Engineer: The target is a nucleotidyltransferase domain-containing protein from the TACK group, possibly just one domain of it: MSIEYFEIDLDRVVEVARRVLEKLDFVEVAVLFGSTLRRKTVRDIDIGVVLSTEPSLSLINEIASALESELGIPVDIVILNEAPPLLRFKALVEGLKITIKDATKYHYMITETFMELEDIREKLNTLSHNKDQYKSEY

The starting nanobody, numbered sequentially along its chain, is: QVKLEESGGGLVQAGGSLRLSCAASGSTFSIFSMGWFRQAPGKEREFVADIFWSDGSTYYADSVKGRFTIYRDNYKNTVYLQMNSLKPEDTAVYYCNALHPRDIRAYWGQGTQVTVSS

Predicted structure:
């Protein structure tokens, strides 16, 4: 099997994706992220979404298929409300906005992502400190 | 490191107005957004409003839309929250926050009390 790379136009990707995703009422937030932001050629396009309904494989495939049909490039859909906080950070903070239908949820999720990452950092520092203290007694 | 200092809280009658200020100092070049949360006694801290640094876009919790306005001073790292048509349920400690992606941190102020009497 050969690896296929696709040449991209970032403005076109965002414009096409916006038109497609605006028609899908269950898509509340969509962002473009990943290597597409940094490279002229990619293997696929990473799109993060926040859905108004419970995610399912069929719903994810519906979104990806709609986008792939218009873009001609493979699309990887990331459900942001289920994503780990570092992945949410890469999508929401470092990503490029496609559509924001629920602005309050979008802003709140960004703040929550920072708070989760801070909490993880504090817990790891605490565990590392306790581990060092326990070892020194040994 | 970012330090946040809130001011402008106080006691006001229902229907009145207050303006909160939050000044950021320190390593402010990479601020992504600044905003406000509030916490009433016995309740969880809740989002009120924020403003993004890149495009100036603003967002509001449904409970404050049309009554509260967030805006920034272009020459200072200061954000303001204009609170109009205040209700007793707006009574809370208001906390300013700043999101700093380089540090991957949410910085918080000390809080300023807003009390709305009926």
């Amino acid at each position: 099997m050969s690896i296929e790379y696709f040449e991209i136009d970032l403005d076109r990707v965002v414009e096409v994706a916006r038109r497609v995703l605006e028609k899908l009422d269950f898509v509340e937030v969509a962002v473009l992220f990943g290597s597409t932001l940094r490279r002229k050629t990619v293997r696929d396009i990473d799109i993060g979404v926040v859905l108004s309904t419970e995610p399912s494989l069929s719903l994810i495939n519906e979104i990806a298929s709609a986008l792939e049909s218009e873009l001609g490039i493979p699309v990887d859909i990331v459900i942001l409300n289920e994503a780990p906080p570092l992945l949410r950070f890469k999508a929401l903070v470092e990503g490029l906005k496609i559509t924001i239908k629920d602005a309050t949820k979008y802003h709140y999720m960004i703040t929550e992502t920072f708070m989760e990452l801070e909490d993880i950092r504090e817990k790891l520092n605490t565990l590392s400190h306790n581990k060092d203290q326990y070892k020194s007694e040994y | 490191q970012v330090k946040l200092e809130e001011s402008g809280g106080g006691l006001v009658q229902a229907g009145g107005s207050l303006r909160l200020s939050c000044a950021a100092s320190g390593s402010t070049f990479s601020i992504f957004s600044m905003g406000w949360f509030r916490q009433a006694p016995g309740k969880e801290r809740e989002f009120v409003a924020d403003i993004f640094w890149s495009d100036g876009s603003t967002y509001y919790a449904d409970s404050v839309k049309g009554r509260f306005t967030i805006y920034r001073d272009n020459y200072k790292n200061t954000v303001y929250l204009q609170m109009n048509s205040l209700k007793p349920e707006d009574t809370a400690v208001y906390y300013c926050n700043a999101l700093h992606p380089r540090d991957i941190r949410a910085y918080w102020g000390q809080g300023t009390q807003v009390t709305v009497s009926s």

Analyst: All structures, and all gains or losses in binding, are computed rather than measured.

Engineer: What do Asp55Asn in CDR2 and Arg105Glu in CDR3 do together?

Analyst: They give a large predicted loss, with no reliable bound arrangement. Asp55 forms a salt bridge with the target's Lys97, while Arg105 lies against its Glu118, near Arg121. Removing one charge and reversing another may both hurt, but their effects can't be separated. The starting sequence remains our template.

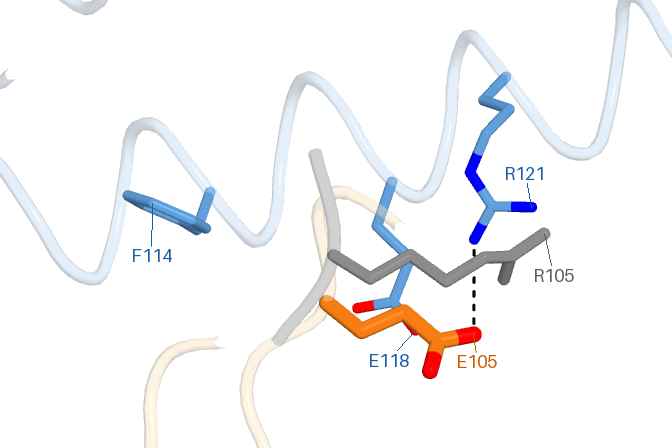
Arg105Glu beside Phe114, Glu118 and Arg121, with the old side chain gray, the new one orange and target residues blue. In every panel, a dashed line is a polar contact in that particular model; some don't hold up in repeat predictions, and the text doesn't count them.

Engineer: And Asp50Thr in CDR2?

Analyst: It is predicted to bind better and becomes the template. Aspartate hydrogen-bonds to the target's His107 and rests against it; threonine keeps the close contact. A neutral side chain is probably easier to bury here.

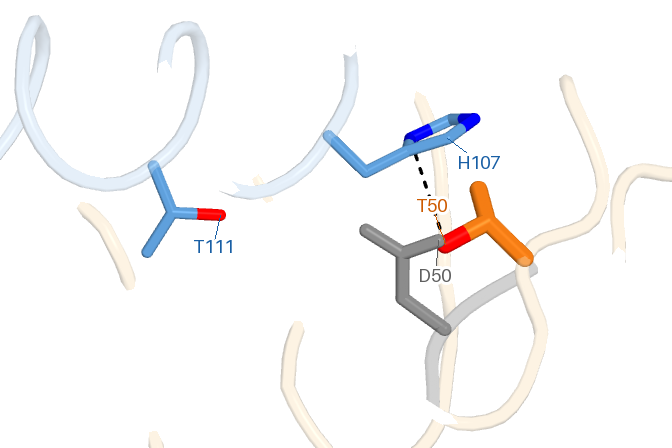
Asp50Thr with the target's His107 and Thr111.

Engineer: What about Phe52Tyr, also in CDR2?

Analyst: Predicted binding is about level, so the template stands. Phenylalanine touches the target's Tyr106 and His107. Tyrosine trades Tyr106 for Lys97 and hydrogen-bonds to His107, apparently an even exchange.

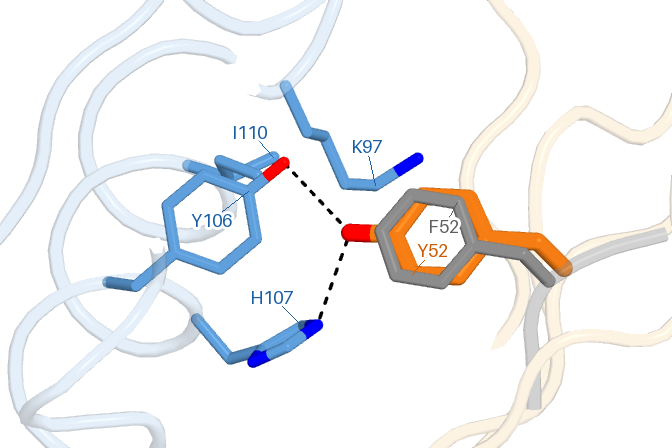
Phe52Tyr among the target's Lys97, Tyr106, His107 and Ile110.

Engineer: How does Thr58Ile in CDR2 fare with Ala106Leu in CDR3?

Analyst: The pair brings a predicted gain, and both carry forward. Leucine keeps alanine's backbone hydrogen bond to the target's Glu118 and reaches its Thr111 and Phe114, though the binder's Arg105 and Trp108 each lose a contact. Neither residue at 58 touches the target consistently. Added nonpolar packing is a plausible cause, but neither mutation is tested alone.

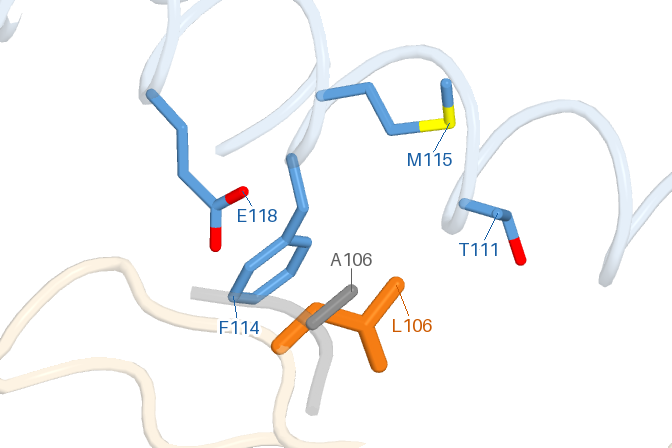
Ala106Leu with the target's Thr111, Phe114, Met115 and Glu118.

Engineer: Suppose we make Phe52Met?

Analyst: That design is predicted to bind much worse, and Phe52 stays. In this template the ring lies against the target's Lys97 and Tyr106, whereas methionine only grazes Tyr106 and His107. A flexible chain seems a poor substitute for a flat aromatic face.

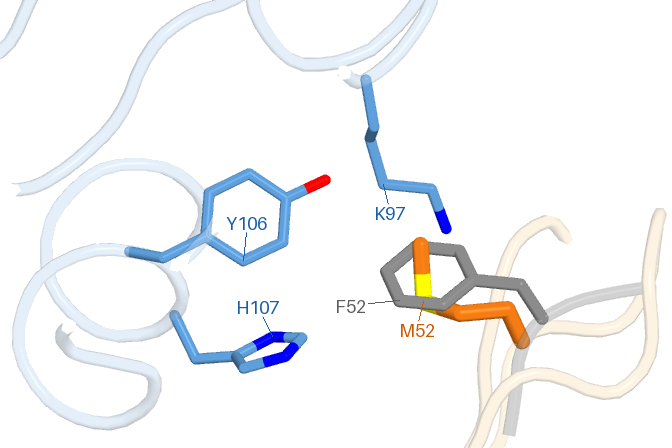
Phe52Met near the target's Lys97, Tyr106 and His107.

Engineer: And Phe52Tyr on the current template?

Analyst: Again there is no appreciable predicted change, so it isn't kept. Tyrosine leaves the target's Tyr106 and hydrogen-bonds to His107. Meanwhile the binder's Thr50 loses a hydrogen bond it makes to that histidine in this template, and framework Phe47 loses hold of the target's Tyr108. These changes may cancel.

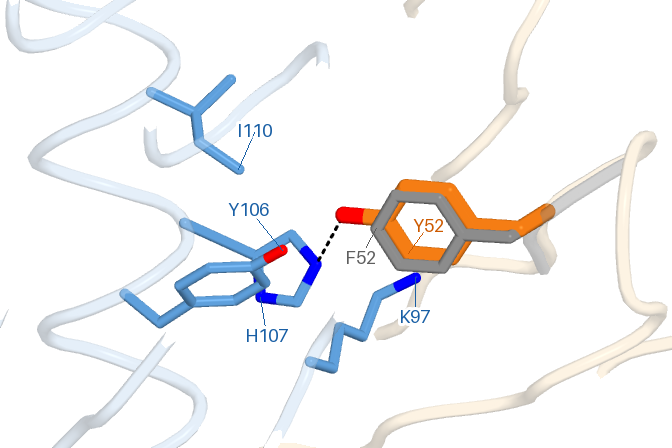
Phe52Tyr beside the target's Lys97, Tyr106, His107 and Ile110.

Engineer: What if Phe52Tyr comes with Leu99Ile in CDR3?

Analyst: Together they are predicted to bind better, making a new template. Tyr52 again bonds to the target's His107. Leu99 touches the target's Ile110 and Phe114, isoleucine only Phe114. Elsewhere, some contacts go, but the binder's Phe37 reaches His107 and its Arg105 forms a salt bridge with Glu118. Since tyrosine alone makes little difference, the gain probably comes from isoleucine or the combination.

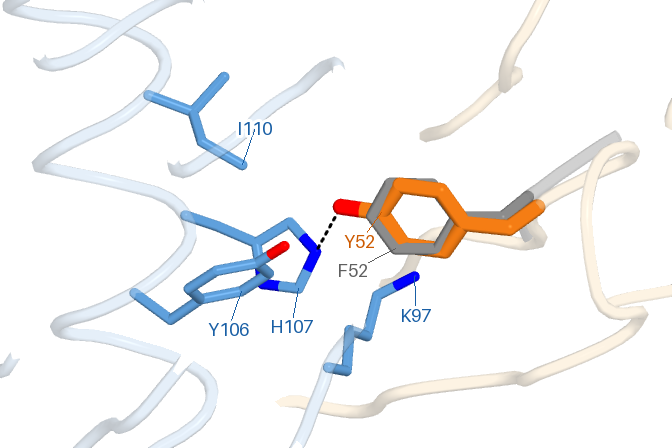
Phe52Tyr, from the paired design, with the target's Lys97, Tyr106, His107 and Ile110.

Engineer: How about Tyr59Trp in CDR2?

Analyst: The predicted loss is large, and we keep tyrosine. Both rings contact the target's Lys97, Ile100, Ala103 and His107, so the immediate partners don't explain it. However, the binder's Phe37 and Phe47 both come off the target's Tyr108, suggesting that the bulkier ring disturbs the framework's fit.

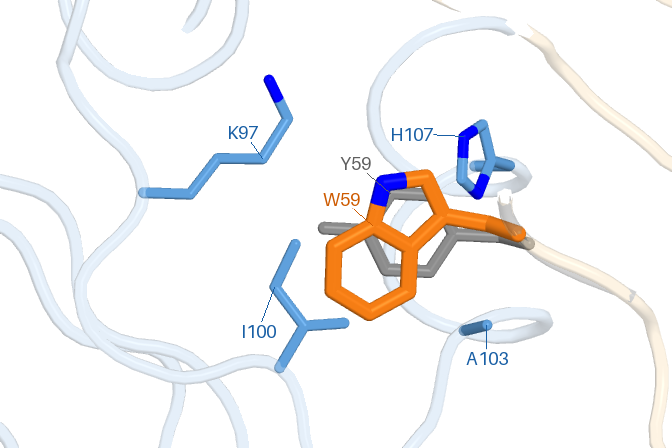
Tyr59Trp against the target's Lys97, Ile100, Ala103 and His107.

Engineer: And Tyr59Asn combined with Ile104Val in CDR3?

Analyst: Predicted binding falls sharply, with no dependable model of the complex, so neither is adopted. Asparagine removes Tyr59's broad ring. Valine shortens Ile104, which leans on the target's Phe89 while its backbone bonds to Arg121. Either could weaken the packing.

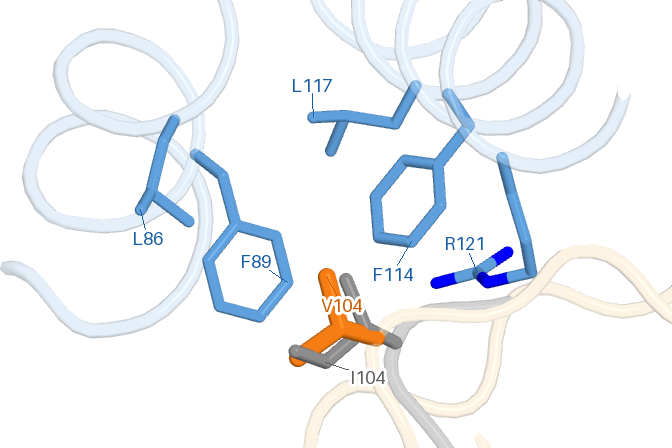
Ile104Val with the target's Leu86, Phe89, Phe114, Leu117 and Arg121.

Engineer: What does Asp55Met do?

Analyst: It causes a large predicted loss and is dropped. The salt bridge to the target's Lys97 disappears, methionine finds no lasting partner, and the binder's Tyr52 stops packing against Lys97 and His107. The negative charge seems to anchor CDR2, which would also fit the earlier design containing Asp55Asn.

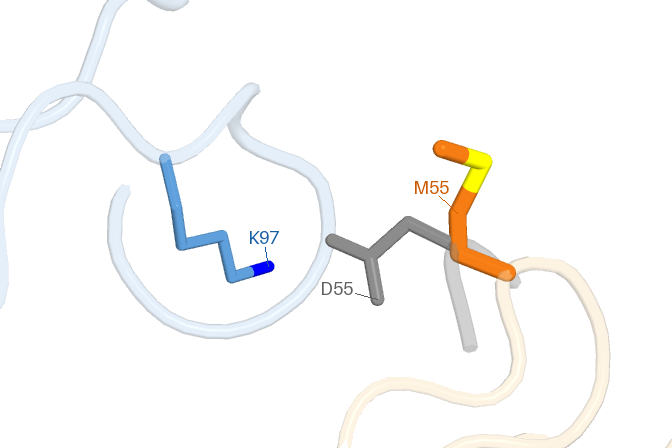
Asp55Met near the target's Lys97.

Engineer: What about Phe32Ala in CDR1?

Analyst: This one is predicted to bind better and becomes the template. Phenylalanine touches the target's Val93, while alanine makes no consistent contact. The binder's Phe47 regains a backbone hydrogen bond to the target's Tyr108. Removing the ring may let the framework settle, though the local contacts don't explain the gain.

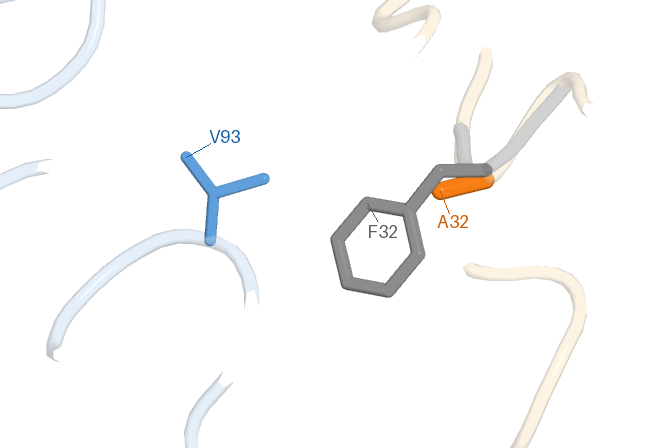
Phe32Ala near the target's Val93.

Engineer: How does Arg105His compare?

Analyst: It comes out roughly even in the predictions, so arginine stays. Arginine forms a salt bridge with the target's Glu118 but also presses against the positively charged Arg121. Histidine simply hydrogen-bonds to Glu118, perhaps giving up attraction and repulsion in similar measure.

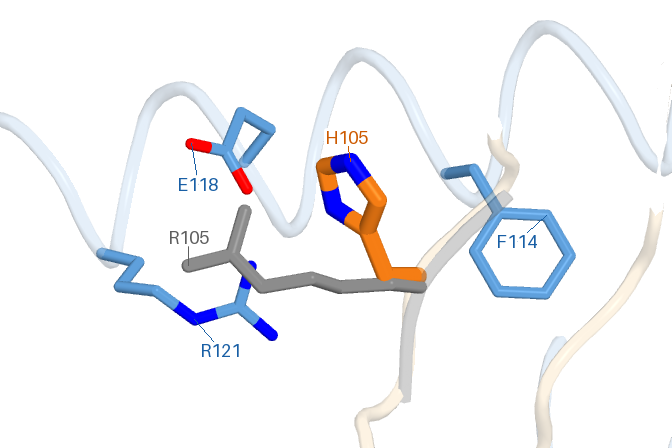
Arg105His with the target's Phe114, Glu118 and Arg121.

Engineer: And Arg105Val?

Analyst: Predicted binding is essentially unchanged, as is the template. Valine loses the salt bridge and merely brushes the target's Phe114 and Arg121. Arginine therefore seems to contribute little overall.

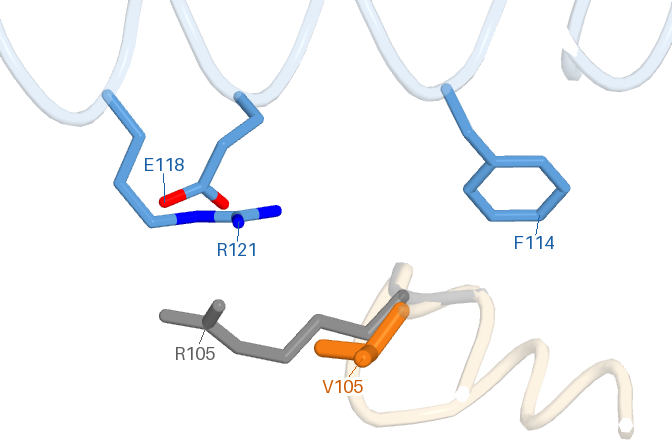
Arg105Val beside the target's Phe114, Glu118 and Arg121.

Engineer: What happens with Thr50Trp plus Leu106Val?

Analyst: They are predicted to bind far worse, and neither is kept. Tryptophan, like threonine, touches the target's His107, but the binder's Phe37 loses that histidine and Phe47 loses Tyr108. Valine keeps the target's Phe114 and bonds to Glu118 through its backbone, yet misses Thr111. Crowding at 50, shorter reach at 106, or both could be responsible.

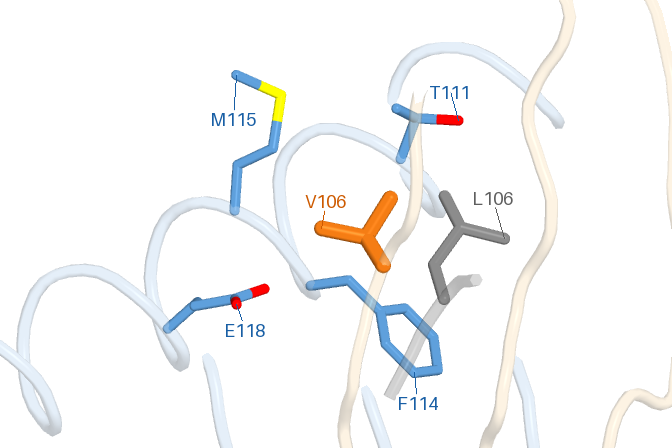
Leu106Val with the target's Thr111, Phe114, Met115 and Glu118.

Engineer: And Tyr59Ser with Leu106Gly?

Analyst: That is a large predicted loss, leaving the template in place. Of tyrosine's target partners, serine only skims His107, and glycine gives up leucine's contacts with Thr111 and Phe114. The nanobody shifts, and its Phe47 loses several contacts. Stripping two separate patches probably unseats it, though their shares are unknown.

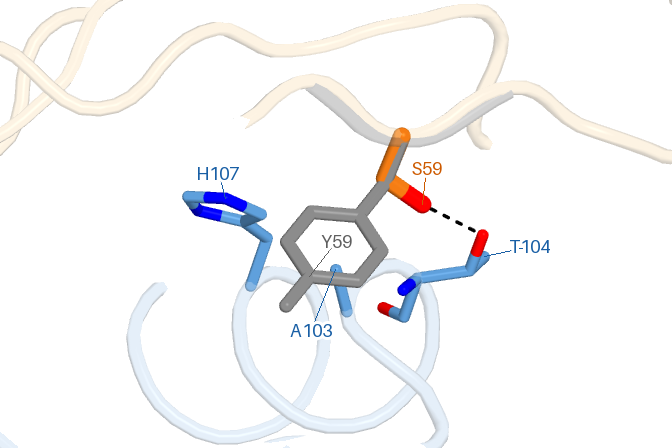
Tyr59Ser with the target's Ala103, Thr104 and His107, the old binder overlaid on the new pose.

Engineer: Which design is best overall?

Analyst: The one carrying Phe32Ala, Asp50Thr, Phe52Tyr, Thr58Ile, Leu99Ile and Ala106Leu. It has a confidently modelled interface and is predicted to bind far better than the start: QVKLEESGGGLVQAGGSLRLSCAASGSTFSIASMGWFRQAPGKEREFVATIYWSDGSIYYADSVKGRFTIYRDNYKNTVYLQMNSLKPEDTAVYYCNAIHPRDIRLYWGQGTQVTVSS

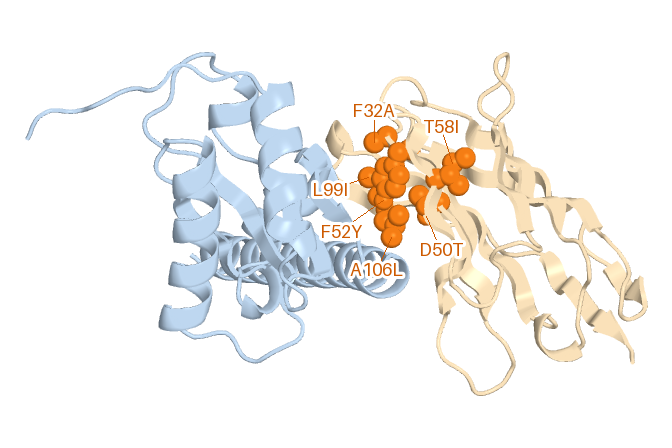
The whole final complex, with the target pale blue, the binder pale orange and side chains that differ from the start as orange spheres.

Engineer: So what does this target want from a binder?

Analyst: The predictions favor close packing around its His107 and Tyr108, with an acidic partner for its Lys97. On the binder, that means framework Phe37 and Phe47, a small neutral threonine at 50, phenylalanine or tyrosine at 52, aspartate at 55 and tyrosine at 59.

In CDR3, the favored design sets nonpolar side chains against the target's helices: Ile99 on Phe114, Pro101 on Val93, Ile104 on Phe89, and Leu106 on Thr111 and Phe114. Their individual worth is less certain. Binder position 105 accepts arginine, histidine or valine, and alanine is preferred to phenylalanine at 32.

The predictions argue against methionine at 52 or 55 and tryptophan at 59. From paired mutations only, they also caution against bulk at 50, glutamate at 105, and smaller side chains at 59, 104 or 106.